Substitutions in a minibinder against muconolactone Delta-isomerase

Target, muconolactone Delta-isomerase from Actinomycetes: MLFIARMTVEFSESLSPEEIREYQQREKAYSAALQEKGIMKAIWRVAGQYSNYSIYNVRDHDHLHEIMTGFPMFQYMDIKIEPLSRHPNALHYYFQE

Starting binder: NNDEEREREERVALAASELGKALRRLDEAEARGAPPAEIRRLRNLIRQLIVVIKDEARDPRDREAAERIWRRLFG

A model of the two together, with the target as the first chain:
Amino acid sequence: MLFIARMTVEFSESLSPEEIREYQQREKAYSAALQEKGIMKAIWRVAGQYSNYSIYNVRDHDHLHEIMTGFPMFQYMDIKIEPLSRHPNALHYYFQE
Amino acid sequence: NNDEEREREERVALAASELGKALRRLDEAEARGAPPAEIRRLRNLIRQLIVVIKDEARDPRDREAAERIWRRLFG
């Protein structure tokens, strides 16, 4: 099942640079693991914002919930999710499921 | 290896370019009295870009420049 997420990160102003660095390292590792597993299919920076669009191929809604809540930065995230289906105008299938 | 080093250098260069743009946007937003939410979003973006540079830049001058900006805005 395919989903697109828009994730916006806003850290508490009380976080030190060292705390932010730790979150960024853990988030990078989590993201890399999802990409290696074929769960995160794509990720883009929203230009000029601490936000991303990312695409997920998950088994079901419980798996999607587990993936979303597992992000190290989850407590600082606003996540908006929409389900995706194939578009009839697609010339090629962009991802393997 | 060389590919990992090149990718790190590219991330640092991108972060530095985006930091410069974000600092200009913050100055302009403050000068026009922008809403507090816009100021917070710009400050939040700047904070994470500074941390990327401090963590990944090999040139100590780049890390020191990032630290000076942090102290000015958040210290």

The site on the target comprised strand residue Val9, a loop from Glu10 to Ser16, a helix face from Pro17 to Lys28, and a second loop bearing Gly48, Gln49 and Tyr50. The binder met it chiefly through helix 2. Every structure and effect described here came from computational prediction, not measurement. All substitutions were made in the binder, each round starting from the best design so far, called the working design.

1. Following p.Leu45Tyr, the complex showed improved predicted binding. In helix 2, leucine had rested against target Tyr50 alone, whereas tyrosine also reached Gly48 and Gln49. Its broad ring probably covered this loop more fully. The substitution entered the working design.

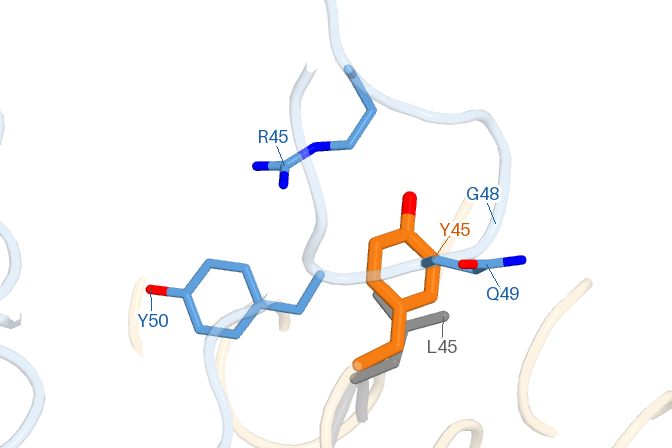
Binder p.Leu45Tyr beside target Arg45, Gly48, Gln49 and Tyr50, with the old side chain gray, the new one orange and target residues blue. Dashes in these pictures mark polar contacts in a single prediction; a bond that most other predictions lack is treated as absent in the text.

2. Once p.Glu18Gln, p.Arg25Thr and p.Arg47Leu were combined, binding was expected to decrease sharply. Binder Glu18 and Arg25, in helix 1, had only grazed target Gly48, while Arg47, in helix 2, had hydrogen-bonded to the backbone of target Ser12 and Leu15 and lain against Glu13. The variant could not be placed reliably, and no single substitution could be blamed. The set was discarded.

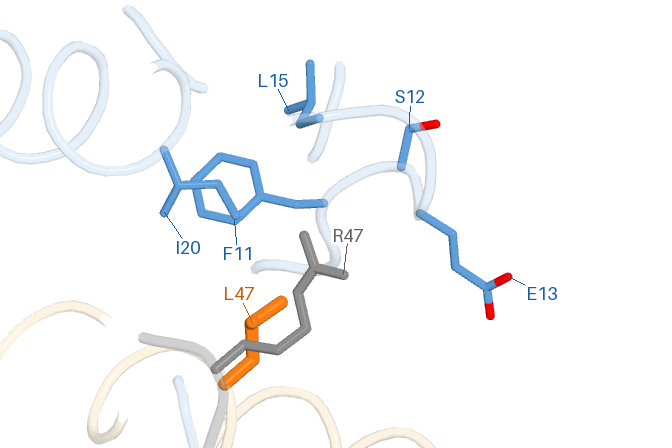
Binder p.Arg47Leu near target Ser12, Glu13 and Leu15.

3. Computation for p.Arg41Phe gave weaker binding. This helix 2 arginine had only brushed target Gln49, and the variant's placement was uncertain. A rigid ring may have suited the interface edge less than a flexible, charged chain. Arginine was retained.

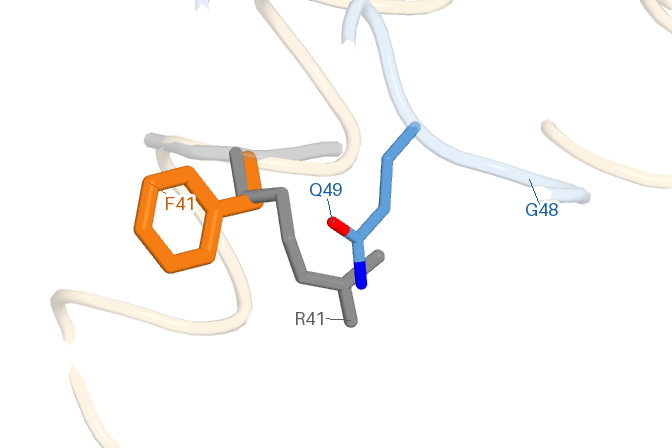
Binder p.Arg41Phe near target Gly48 and Gln49.

4. Together, p.Arg43Tyr, p.Arg47Tyr and p.Glu56Arg seemed to hurt predicted binding greatly. These helix 2 changes removed the arginine at 43 that paired with target Glu13 and the one at 47 that bonded to the loop backbone, and reversed the charge at 56, which lacked a stable partner. No dependable complex emerged to separate their effects, and none was kept.

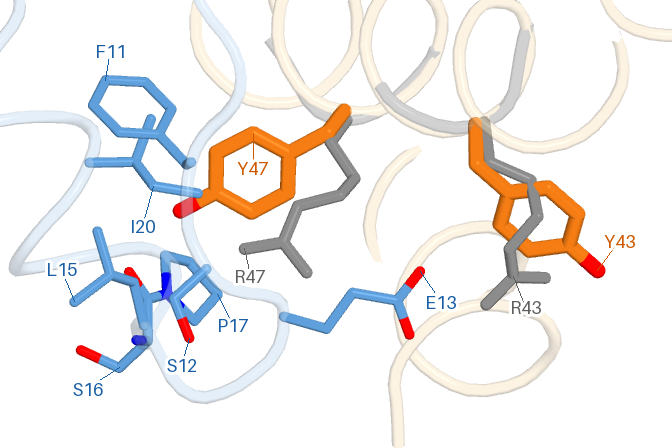
Binder p.Arg43Tyr and p.Arg47Tyr, overlaid on the earlier design's pose, near target Ser12, Glu13, Leu15 and Ile20.

5. When p.Val51Ile was tried, modelled binding dropped steeply. Valine, in helix 2, had nestled against target Pro17, Ile20 and Arg21; with isoleucine, no convincing arrangement was found. So large a cost for one added methylene group suggested that space against the target helix was tight. Valine stayed.

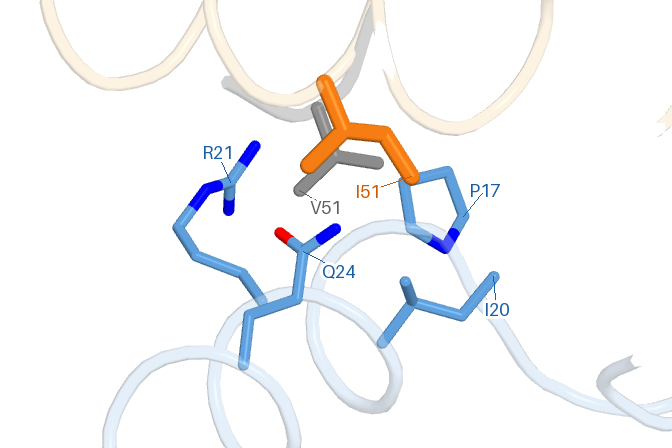
Binder p.Val51Ile facing target Pro17, Ile20, Arg21 and Gln24.

6. With p.Glu18Thr, the complex was predicted to form less readily. The binder's glutamate had made only marginal contact with target Gly48, and the variant's position was unresolved, so contacts explained little. Threonine, being β-branched, may have suited helix 1 poorly. It was not adopted.

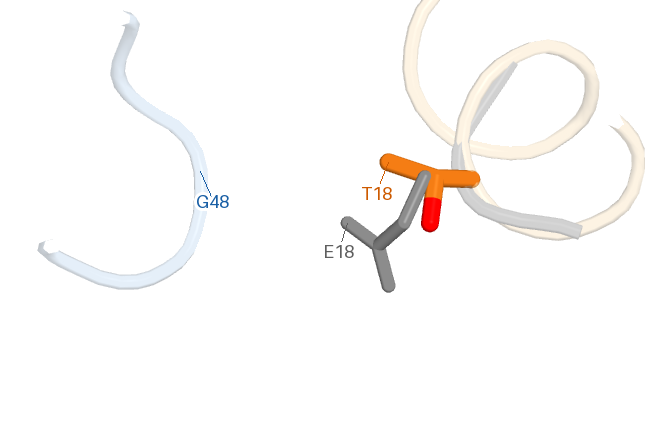
Binder p.Glu18Thr near target Gly48.

7. Following p.Arg25Asn, predicted binding was essentially unchanged. Arginine's faint contact with target Gly48 disappeared, and elsewhere binder Asp55 gained a salt bridge to target Arg21. Position 25 appeared to contribute little directly, and the working design stood.

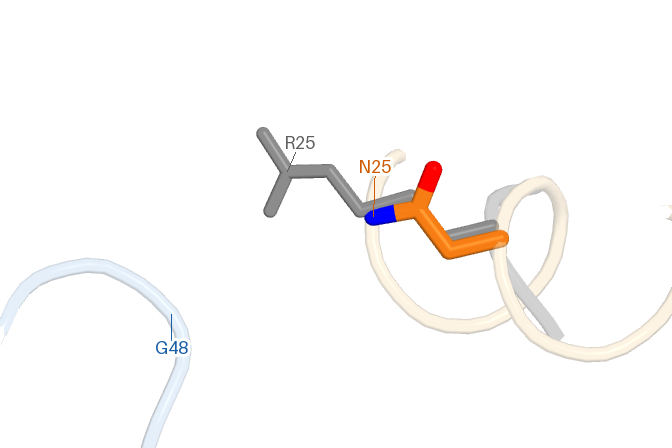
Binder p.Arg25Asn near target Gly48.

8. Once p.Arg41Tyr was introduced, binding was expected to decrease. A glancing contact with target Gln49 gave way to an equally light one with Glu10, and binder Arg43 lost its salt bridge to target Glu13. As with phenylalanine, an aromatic ring apparently offered nothing here to replace arginine, which remained.

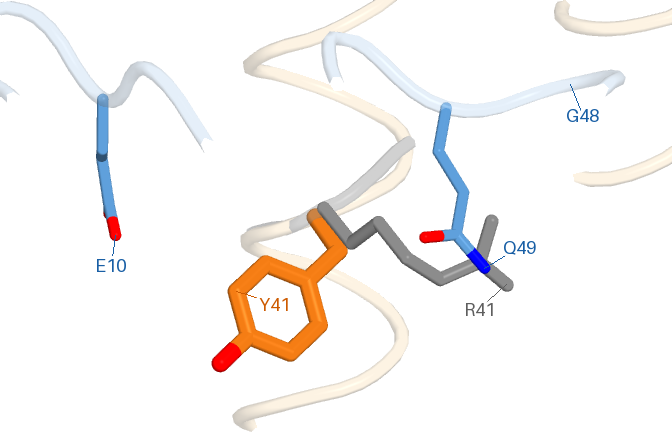
Binder p.Arg41Tyr among target Glu10, Gly48 and Gln49.

9. Computation for p.Val51Ala gave tighter binding. Alanine preserved the contacts with target Pro17, Ile20 and Arg21. Binder Gln48 gained a hydrogen bond to target Gln24, and binder Lys54 came against target Pro17. These gains came despite loss of the Arg43 salt bridge and the approach of binder Arg11 to the like-charged target Arg21. Taken with round 5, the result suggested that a smaller side chain let the helices settle together. Alanine was carried forward.

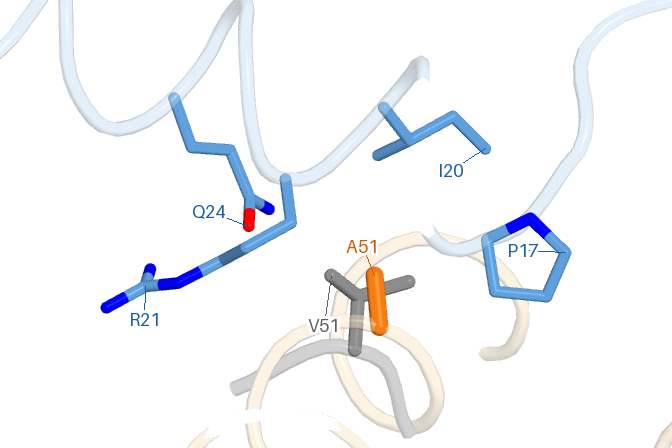
Binder p.Val51Ala facing target Pro17, Ile20, Arg21 and Gln24.

10. The substitution p.Asp55Asn seemed to hurt predicted binding. Aspartate, in helix 2, had formed a salt bridge with target Arg21 and a hydrogen bond with Gln25. Asparagine still leaned on Arg21 but exchanged those bonds for one to the backbone of Pro17. Since the two side chains are similar in size, the negative charge was probably what mattered. Aspartate was kept.

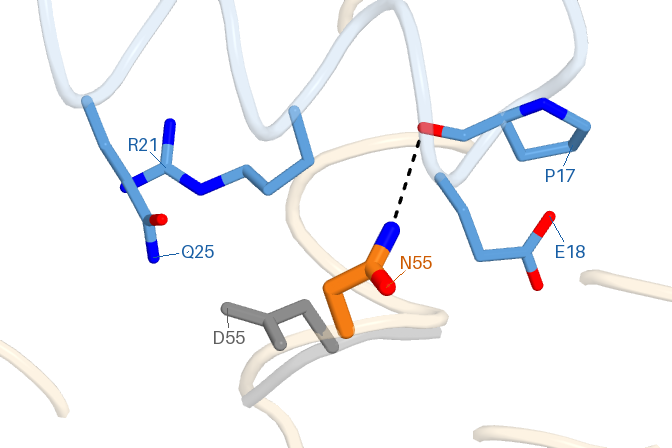
Binder p.Asp55Asn near target Pro17, Glu18, Arg21 and Gln25.

11. When p.Glu18Gln, p.Arg41Glu and p.Gln48Glu were tried together, modelled binding fell heavily, and no trustworthy complex was obtained. Binder Glu18 had lacked a persistent contact and Arg41 had skimmed target Gln49, but Gln48, in helix 2, had hydrogen-bonded to target Gln24 and rested on Tyr50. Replacing its amide with a charge inside the interface may have been costly, although that change was not isolated. All three were dropped.

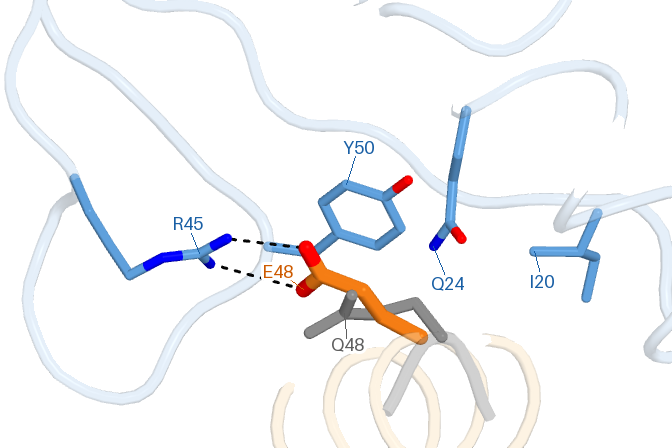
Binder p.Gln48Glu among target Ile20, Gln24, Arg45 and Tyr50.

12. With p.Arg25Glu, p.Arg47Met and p.Val52Ile, the complex was predicted to form much more readily. Methionine gave up arginine's bonds to the backbone of target Ser12 and Leu15 but still lay against Glu13 and Ile20, so those bonds were dispensable in this setting. Its flexible, nonpolar chain may have fitted where leucine and tyrosine, in other combinations, had not. Glu25 had no lasting target contact, and Ile52, in helix 2, grazed target Arg21 and Gln24 as valine had. Elsewhere, binder Arg43 regained its salt bridge to target Glu13, binder Phe74 in helix 3 reached the same residue, and binder Glu56 ceased packing against target Arg21. The credit could not be divided, and all three substitutions joined the working design.

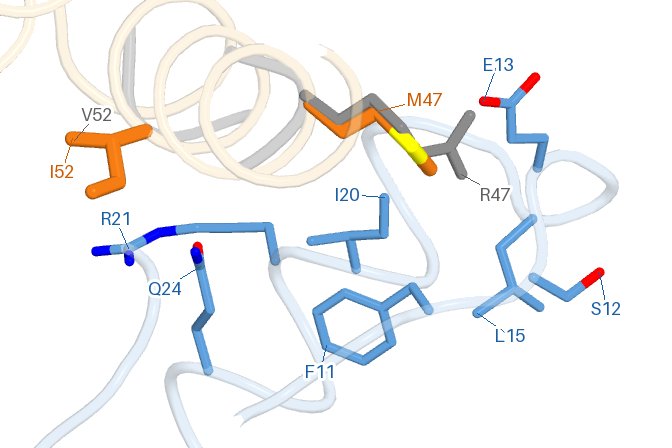
Binder p.Arg47Met and p.Val52Ile near target Glu13, Ile20, Arg21 and Gln24.

13. Following p.Arg43Leu, p.Asn44Met and p.Tyr45Gln, predicted binding was severely impaired. Binder Arg43 had paired with target Glu13, Asn44 had hydrogen-bonded to the backbone of target Val9 and Phe11, and Tyr45 had covered the target's Gly48 to Tyr50 loop. Altering these helix 2 neighbors at once probably weakened the hold on both loops, although the variant's placement was too doubtful to show it. The set was rejected.

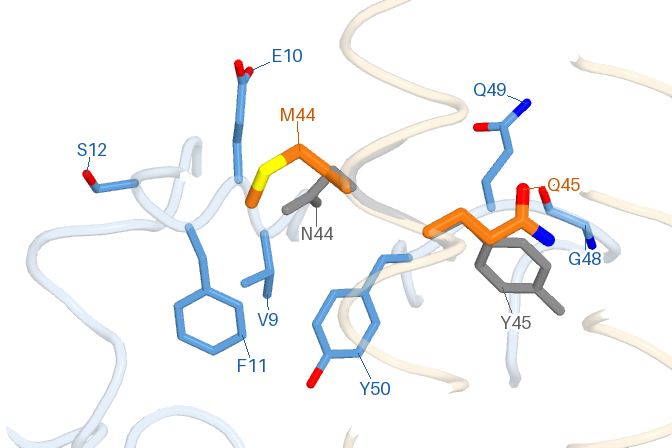
Binder p.Asn44Met and p.Tyr45Gln, overlaid on the earlier design's pose, near target Val9, Phe11, Gln49 and Tyr50.

14. Once p.Asn44Trp was made alone, binding was expected to decrease greatly, with no credible docked arrangement. Asparagine had lain against target Glu10 while bonding to the Val9 and Phe11 backbone. Its compact amide can both donate and accept hydrogen bonds, a role that a bulky indole was unlikely to reproduce. Asparagine remained.

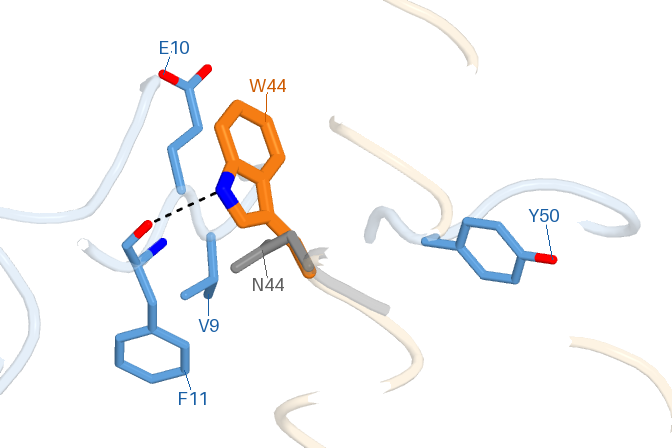
Binder p.Asn44Trp beside target Val9, Glu10, Phe11 and Tyr50.

15. Computation for p.Arg43Met gave far weaker binding and an ill-defined complex. Neutral methionine could not replace arginine's salt bridge to target Glu13. Round 9 had improved without that bridge, so the positive charge may have mattered more generally beside this acidic loop, perhaps especially with Arg47 gone. Arginine was retained.

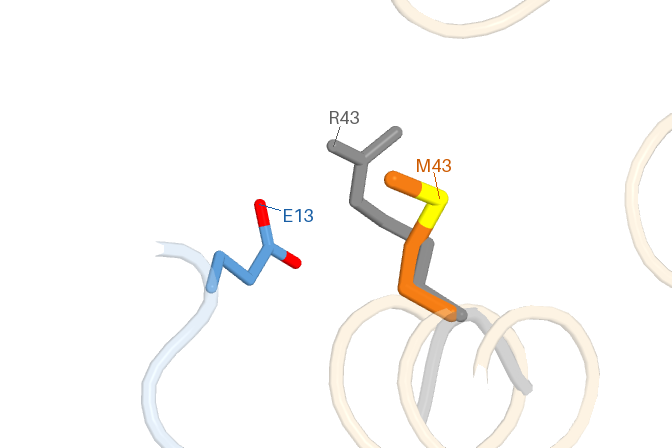
Binder p.Arg43Met, overlaid on the earlier design's pose, near target Glu13.

16. Repeated in the current working design, p.Glu18Thr seemed to hurt predicted binding badly. The glutamate's slight contact with target Gly48 vanished, and binder Tyr45 lost its contacts with target Gly48 and Gln49. The effect was therefore probably indirect, with a change in helix 1 disturbing how helix 2 was presented. Glutamate stayed.

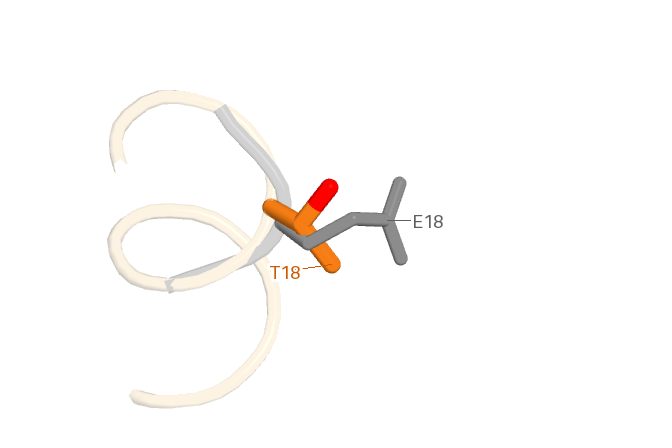
Binder p.Glu18Thr, with the old binder overlaid on the new pose and no target residue near enough to be drawn.

17. When p.Asn44Ile, p.Gln48Met and p.Phe74Tyr were tried together, modelled binding dropped sharply, leaving no reliable structure. The first two removed the amides that bonded to the target's Val9 and Phe11 backbone and to Gln24; the third added a hydroxyl to the ring beside target Glu13. Loss of the amides was a plausible cause, but the effects were inseparable. None was kept.

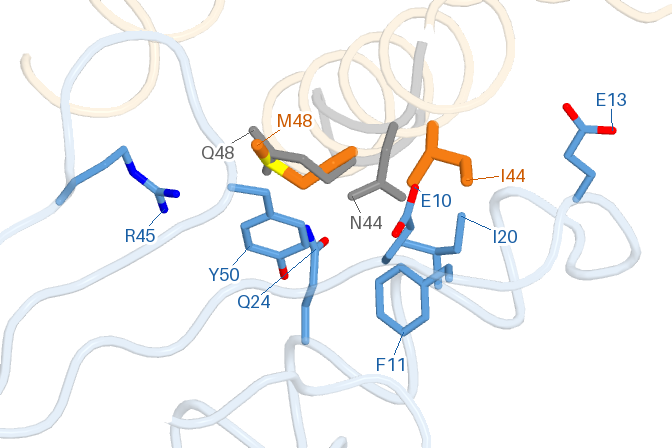
Binder p.Asn44Ile and p.Gln48Met near target Glu10, Phe11, Gln24 and Tyr50.

The best design overall came from round 12 and carried p.Arg25Glu, p.Leu45Tyr, p.Arg47Met, p.Val51Ala and p.Val52Ile. Its interface was modelled with confidence, and its predicted binding far exceeded that of the starting binder.

Final binder: NNDEEREREERVALAASELGKALRELDEAEARGAPPAEIRRLRNYIMQLIAIIKDEARDPRDREAAERIWRRLFG

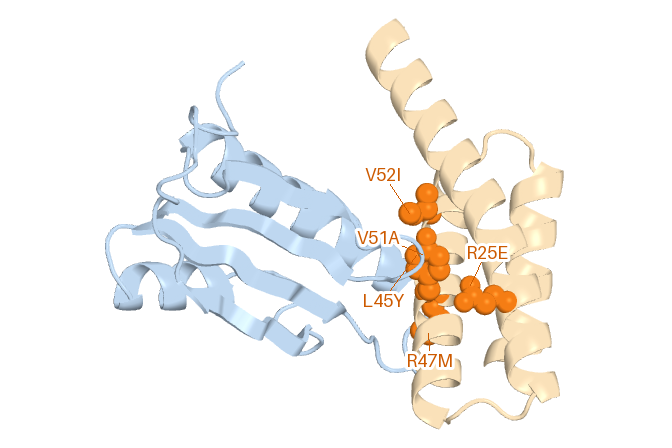
The whole final complex, with the target pale blue, the binder pale orange and side chains that differ from the start as orange spheres.

The predictions favored an interface carried by binder helix 2, with tyrosine at 45 across the target's Gly48 to Tyr50 loop and a small alanine at 51 against target Pro17, Ile20 and Arg21. They favored arginine at 43 beside target Glu13, aspartate at 55 beside target Arg21, asparagine at 44 for the loop backbone and, on evidence from combinations only, glutamine at 48 for target Gln24. Methionine at 47 was favored in company with Glu25 and Ile52. Binder Arg40, Lys54 and Trp70 added untested contacts with target Glu10, Glu18 and Pro17, respectively. The predictions disfavored extra bulk at 51, aromatic rings at 41, replacement of the amide at 44, loss of charge at 43 or 55, and threonine at 18, even though that position lay at the margin of the interface.